A phenylalanine on the last strand of the target, just ahead of a tail ending in paired glycines, marks the site examined here. The target is the small subunit of molybdopterin converting factor from an unclassified member of the Halobacteriales, and the binder is a 91-residue minibinder. All structures are models, and every gain, loss or lack of change is estimated by computation rather than measured.

Target sequence: MRWKLFATLAETAGTSKLDVAADSAEPTLREAVDALLVAEPELETQLLDSEGELRSHIHLLCDGEDPFRAADGWETDVAAVDEIALFPPVTGG

Starting binder sequence: SLEEMVESMIDELIEIFKYMRDKGREPDEDTIEKIAKAYLKEGIDLSDEFIELFERFFYDRTGIEVEVDPDLSDEEILKDMIRAILKYVNQ

This is the structural model for those sequences.
């Protein structure tokens, strides 16, 4: 899976772009995010709340589309997705 | 600071909407509502100062004069701000 990280997420990961191998031919979004966090564990507290849900201000886009609005959320099949983008919370203070 | 927060909101949304546009996507009204509710959940207060800063910083970046209706609910005010940013990106 190709990941695009913006702003403070890119600073934490040390890169704005990275490739993370999936262990499955038909990964869910949850599995893709879990693989990202194995590769970049420092992102976890920026991306997930204490319940393991995506933090409310994090914007996640699968090829520019929000899977929590337009697909099956965490259960979305991402096998055909070319790039997942992550935008961080507002940092004005 | 409030100034930094308003600037970051404008710049972040411009960046998100440019990314979506470059992928051939556009946010619908439900996505705009989701974004507005997320900002409110993070504790944004739509004071007169917030509104004035948005109008000034948006004009500084775009040359577009927007006039926010302060009598709307906070959610509706945010939606109008988000729509103005989206319109700028898609012009």
């Amino acid at each position: 899976m190709r990941w695009k990280l913006f702003a403070t997420l890119a600073e934490t990961a040390g890169t704005s772009k990275l490739d993370v191998a999936a262990d499955s031919a038909e990964p869910t979004l949850r599995e893709a995010v879990d693989a990202l966090l194995v590769a970049e564990p420092e992102l976890e507290t920026q991306l997930l709340d204490s319940e393991g849900e995506l933090r409310s201000h994090i914007h996640l886009l699968c090829d520019g589309e929000d899977p929590f609005r337009a697909a099956d959320g965490w259960e979305t099949d991402v096998a055909a997705v070319d790039e997942i983008a992550l935008f961080p919370p507002v940092t004005g203070g | 600071s409030l100034e930094e927060m308003v600037e970051s909101m404008i710049d972040e949304l411009i960046e998100i909407f440019k990314y979506m546009r470059d992928k051939g996507r556009e946010p619908d009204e439900d996505t705009i509502e989701k974004i507005a509710k997320a900002y409110l959940k993070e504790g944004i207060d739509l004071s007169d100062e917030f509104i004035e800063l948005f109008e000034r910083f948006f004009y500084d970046r775009t040359g577009i004069e927007v006039e926010v209706d302060p009598d709307l609910s906070d959610e509706e005010i945010l939606k109008d701000m988000i729509r103005a940013i989206l319109k700028y990106v898609n012009q």

The binder's first helix lies across target Phe6, Leu61 and Phe87, while its second runs past target Arg69, His57 and Val90. Each mutant carries replacements in the binder and is compared with the working design, the best up to that point.

Glu12→Asp leaves predicted binding about the same. The glutamate only grazes the target from Phe87 to Val90, and the shorter aspartate still brushes Pro89 and Val90, so there seems little to lose.

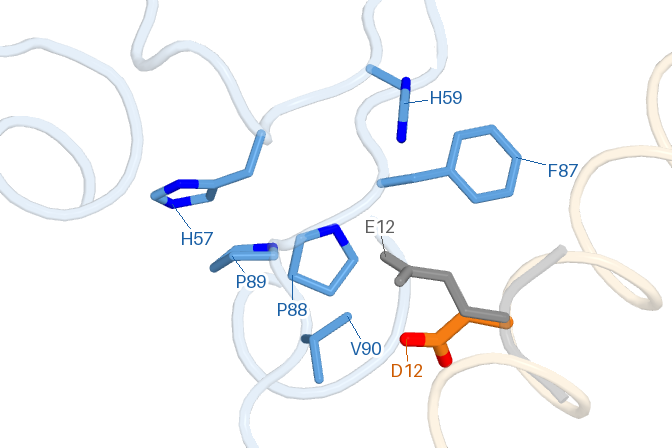
Glu12→Asp near target Phe87, Pro89 and Val90, with the old side chain in gray, the new one in orange and target residues in blue. These views use one predicted model apiece and draw its polar contacts as dashes; the text follows the consensus of the predictions, so the two can differ.

Lys34→Arg ranks level with the starting design. Arginine preserves the salt bridge to target Asp66 and adds contact with Phe68, without evident benefit.

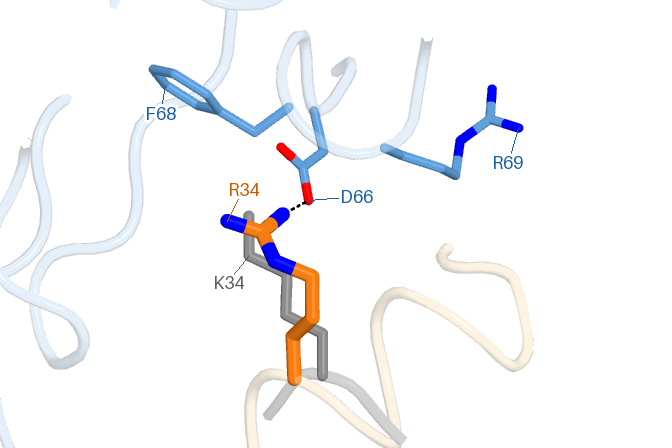
Lys34→Arg beside target Asp66, Phe68 and Arg69.

With Tyr39→Arg, computed binding hardly moves. Both side chains rest on target Val90, which binder Glu12 now also meets, suggesting that this contact needs no aromatic ring.

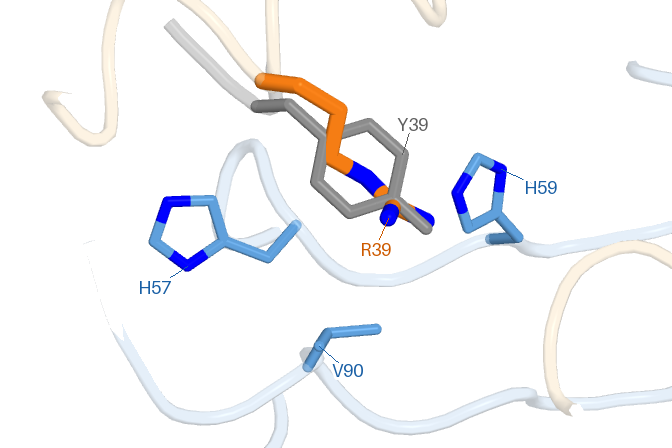
Tyr39→Arg with target His57, His59 and Val90.

Glu4→Ile is expected to have little effect on affinity. The glutamate's contact with Gly92 in the target's tail disappears and isoleucine finds no lasting partner, so that contact appears dispensable.

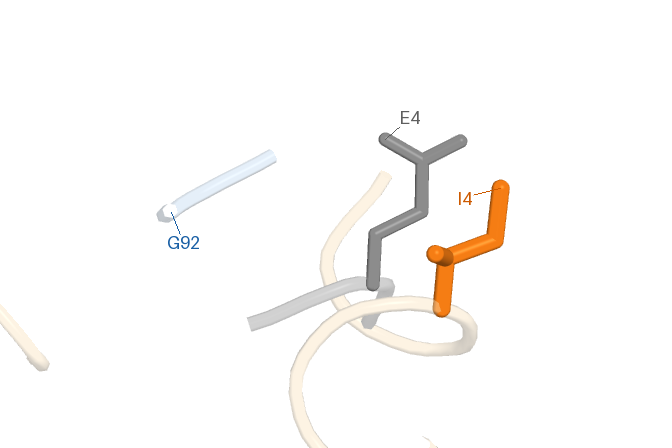
Glu4→Ile near target Gly92.

Tyr19→Trp is a better predicted binder and becomes the working design. Tryptophan retains the hydrogen bond to target Glu83 and the packing on Phe6, Leu61 and Ala85, giving up Phe87 but extending to Asp63 and Gly64. The larger ring probably covers more of the surface while still donating a hydrogen bond. Binder Glu15 also gains a salt bridge to target Lys4, although binder Arg25 loses its hydrogen bond to the backbone of target Asp63.

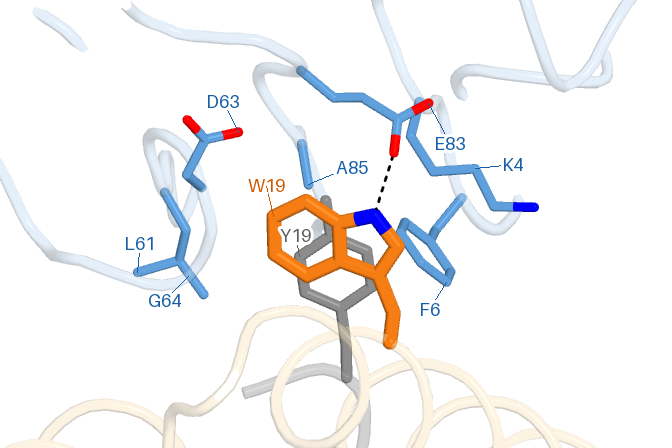
Tyr19→Trp among target Phe6, Leu61, Asp63, Gly64, Glu83 and Ala85.

Ile16→Phe sends computed binding sharply up and is carried forward. Isoleucine touches target Phe6 and Phe87; phenylalanine reaches Leu61 as well, and binder Leu13 joins it against Phe87. Fuller packing of this hydrophobic patch plausibly outweighs the lost salt bridge between binder Lys34 and target Asp66.

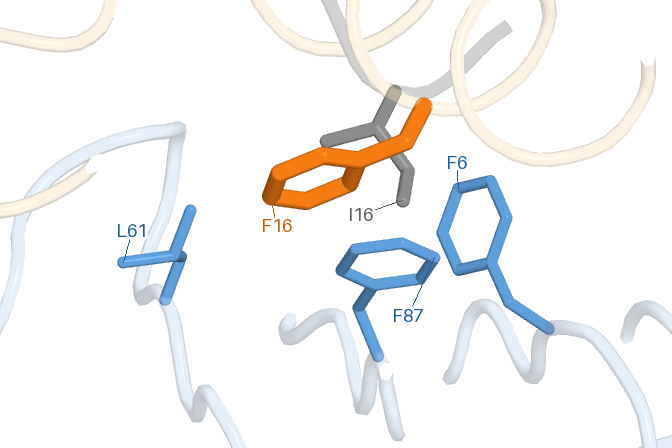
Ile16→Phe against target Phe6, Leu61 and Phe87.

Lys34→Leu ranks worse and is dropped. It removes a positive charge close to target Arg69, which might be expected to help, but leucine makes only glancing contact with His59. The position may favor a long polar side chain, though the contacts do not clearly explain the loss.

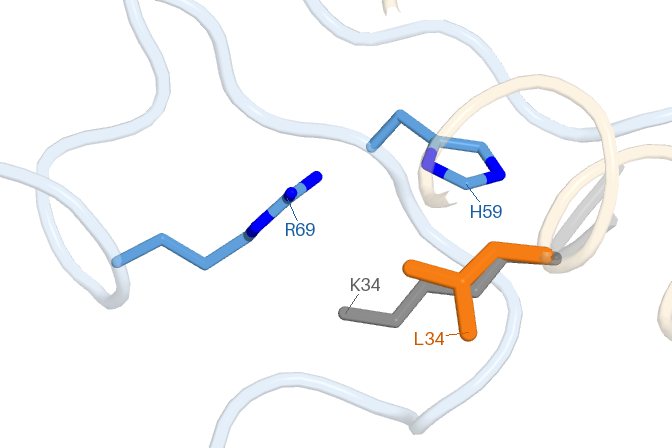
Lys34→Leu near target His59 and Arg69.

Tyr39→Ile/Lys41→Asp is neutral in predicted binding and is not retained. Isoleucine keeps target Val90 but loses the tyrosine's contacts with Pro89 and Thr91. Aspartate hydrogen-bonds to target His57, where lysine had merely skimmed Ser56. The effects may cancel, or both may be small.

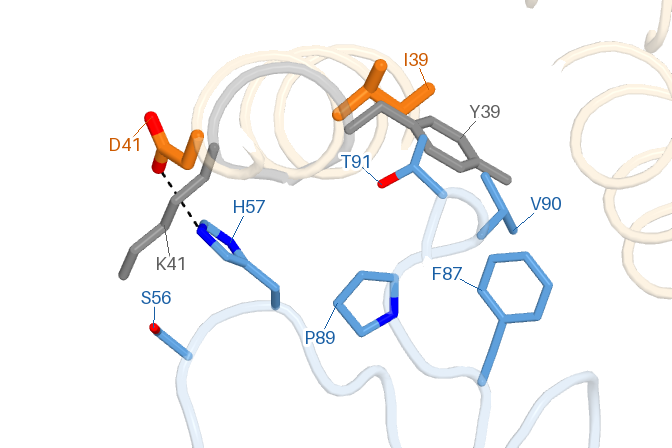
Tyr39→Ile/Lys41→Asp with target Ser56, His57, Pro89, Val90 and Thr91.

Glu15→Trp is a far poorer predicted binder. The glutamate pairs with target Lys4 and lies against Phe6, whereas the mutant cannot be placed reliably on the target. A bulky ring may not fit here, but there are no dependable contacts to confirm this.

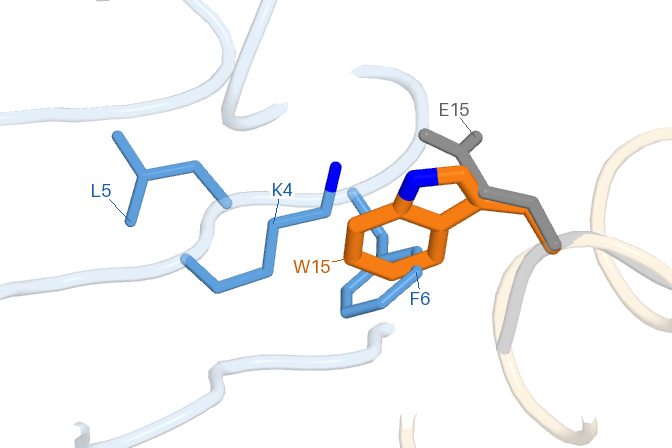
Glu15→Trp, laid onto the earlier design's pose, beside target Lys4, Leu5 and Phe6.

Glu15→Gln, at the same position, ranks about equal to the working design, which stays unchanged. Glutamine still lies against target Phe6 but forms no salt bridge with Lys4. Lost charge alone is therefore unlikely to explain the tryptophan result, and size or shape seems more important.

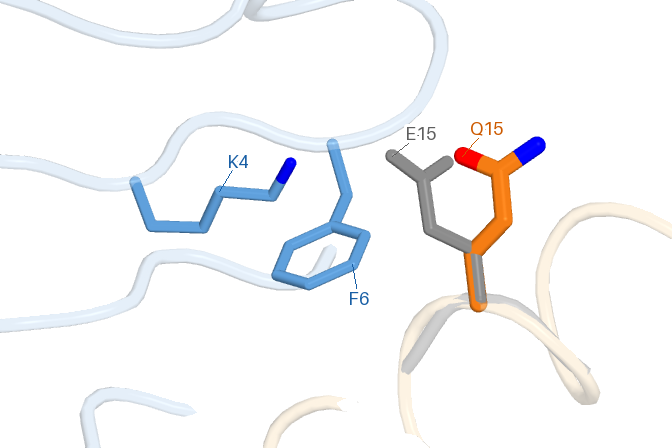
Glu15→Gln beside target Lys4 and Phe6.

Arg25→Phe is expected to reduce affinity. The ring contacts the target's loop from Asp63 to Glu65, but cannot reproduce the arginine's salt bridge to Glu65. Nonpolar bulk appears a poor substitute for positive charge beside this acidic loop.

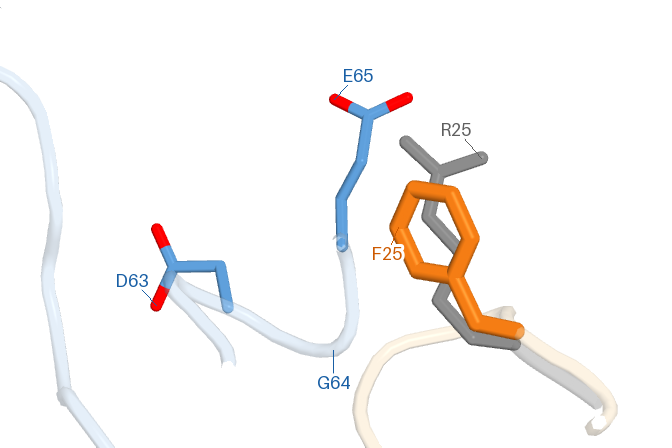
Arg25→Phe along target Asp63, Gly64 and Glu65.

With the reversion Trp19→Tyr, computed binding goes down. Tyrosine still hydrogen-bonds to target Glu83 but no longer reaches Leu61, Asp63 or Gly64, and binder Lys23 loses its salt bridge to target Asp82. This supports the inference that tryptophan's advantage lies in its broader coverage.

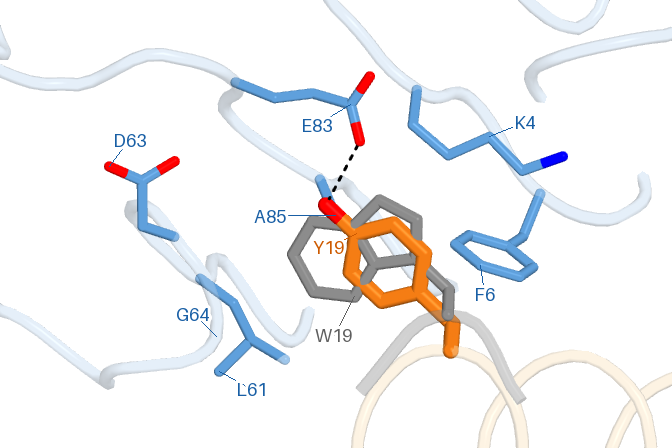
Trp19→Tyr among target Phe6, Leu61, Asp63, Gly64 and Glu83.

Phe16→Val is expected to be a weaker binder. Like the original isoleucine, valine meets target Phe6 and Phe87 but falls short of Leu61, and binder Leu13 loses contact with target Phe87. Contacts gained elsewhere, including the restored salt bridge from binder Lys34 to target Asp66, apparently cannot make up for an underfilled patch.

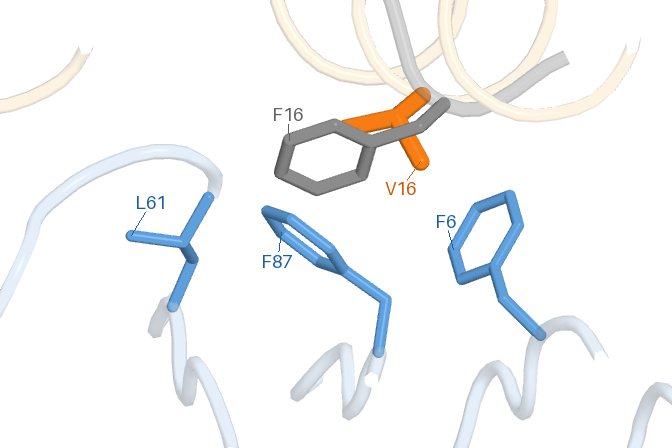
Phe16→Val against target Phe6, Leu61 and Phe87.

Glu12→Arg also ranks worse. In the working design, the glutamate now accepts a hydrogen bond from the backbone of target Ala7. Arginine trades this for a salt bridge to target Glu11, while binder Trp19 and Ile35 lose packing on target Glu83 and Phe87, respectively. The long side chain may disturb the neighboring fit.

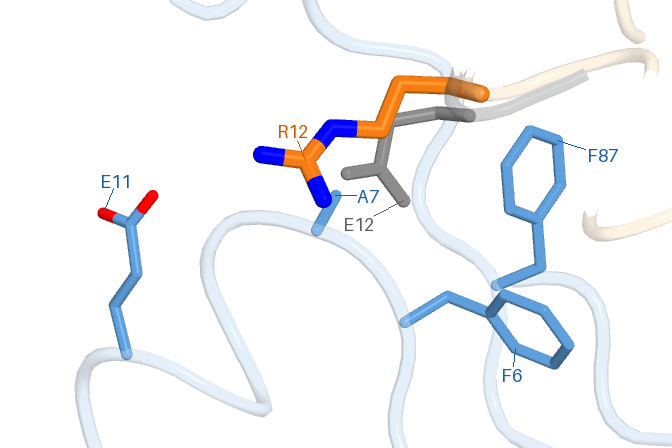
Glu12→Arg near target Phe6, Ala7, Glu11 and Phe87.

Lys34→Arg, now made alongside Phe16 and Trp19 in the binder, is expected to enhance affinity and enters the working design. Where lysine sits near the like charge of target Arg69, arginine hydrogen-bonds to His59 and the backbones of Ser56 and Ile58, packs against His59 and pairs with Asp66. Its guanidinium group suits such a spread of acceptors. The same replacement was neutral earlier, so its value seems to depend on how the rest of the binder is seated.

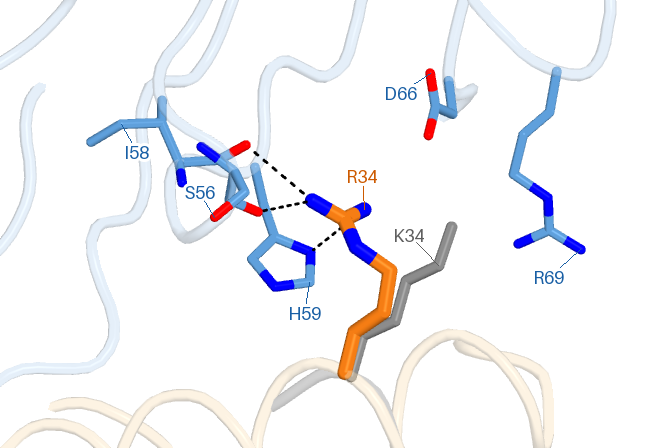
Lys34→Arg with target Ser56, Ile58, His59, Asp66 and Arg69.

Met20→Arg ranks far worse. Methionine rests on target Leu61, and the mutant yields no trustworthy model of the complex. Forcing a charge against the hydrophobic patch is a plausible cause, although no contacts are available to show it.

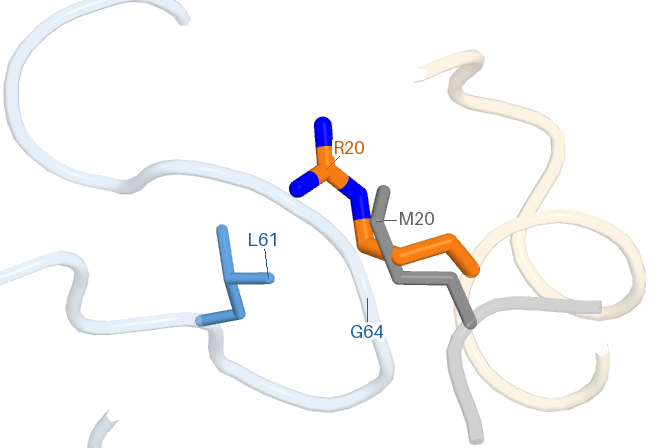
Met20→Arg near target Leu61 and Gly64.

Lys23→Leu/Arg25→Ser brings computed binding steeply down. The lysine's salt bridges to target Asp82 and Glu83 vanish, as does the arginine's to Glu65. Leucine merely touches target Asp63, serine hydrogen-bonds to the Gly64 backbone, and binder Trp19 loses packing on target Asp63 and Glu83. Leaving these acids without partners probably accounts for the decline, but it cannot be apportioned between the replacements.

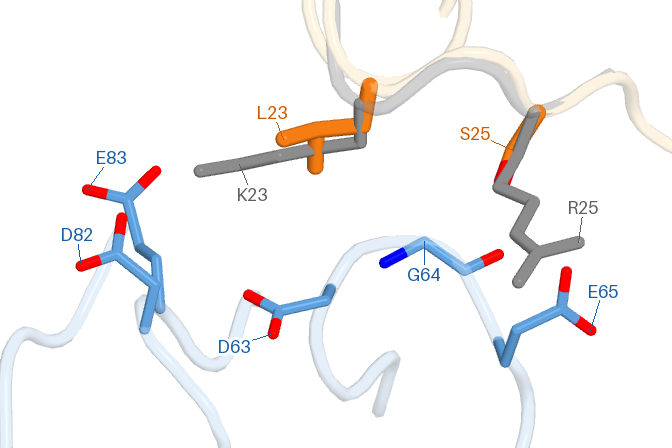
Lys23→Leu/Arg25→Ser beside target Asp63, Gly64, Glu65, Asp82 and Glu83.

Glu12→Asp/Asp30→Tyr is a better predicted binder and is adopted. Asp12 stays against target Ala7 but loses the backbone hydrogen bond. Tyr30 exchanges a salt bridge to target Arg69 for packing against it, a common arrangement for an aromatic ring and an arginine, while binder Asp28 still pairs with that charge. Glu12→Asp alone was neutral in the starting design, but the background has since changed, so neither replacement can be credited separately.

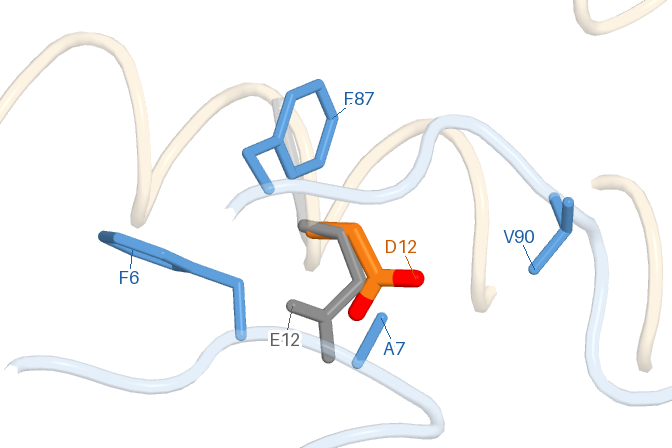
Glu12→Asp near target Phe6, Ala7, Phe87 and Val90.

This last mutant is the best design overall, carrying Glu12→Asp/Ile16→Phe/Tyr19→Trp/Asp30→Tyr/Lys34→Arg. It ranks far better than the starting design, and its interface is predicted with confidence.

Final binder sequence: SLEEMVESMIDDLIEFFKWMRDKGREPDEYTIERIAKAYLKEGIDLSDEFIELFERFFYDRTGIEVEVDPDLSDEEILKDMIRAILKYVNQ

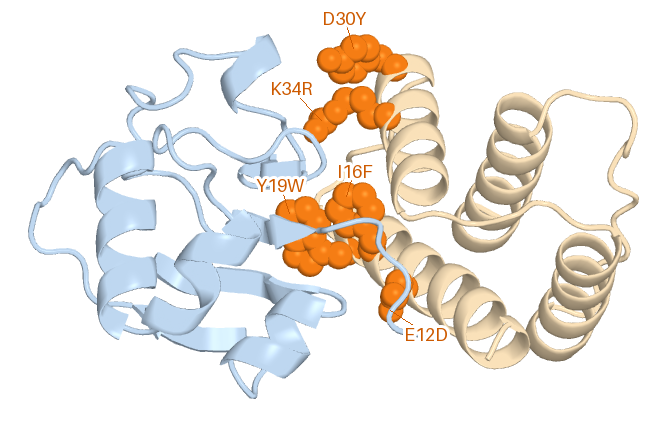
The whole final complex, with the target in pale blue, the binder in pale orange and side chains that differ from the start as orange spheres.

The predictions favor a binder that fills the hydrophobic patch formed by target Phe6, Leu61 and Phe87. Phenylalanine at binder position 16 spans it, and tryptophan at 19 extends the coverage while hydrogen-bonding to target Glu83, with binder Leu13, Met20 and Ile35 packing nearby. Around the patch, the models favor positive side chains at binder positions 23 and 25, facing target Asp82, Glu83 and Glu65. Once the aromatic residues are in place, arginine suits position 34, where its hydrogen bonds to target His59 and the adjacent backbone persist in the final model, although its salt bridge to Asp66 does not. Aspartate at 12 and tyrosine at 30 are favored as a pair, and the binder's contacts with the target's tail appear tolerant of change.

The choices to avoid in the binder, on these predictions, are smaller side chains at 16 or 19, tryptophan at 15, arginine at 12 or 20, leucine at 34, and removal of the positive charge at 25, alone or together with that at 23.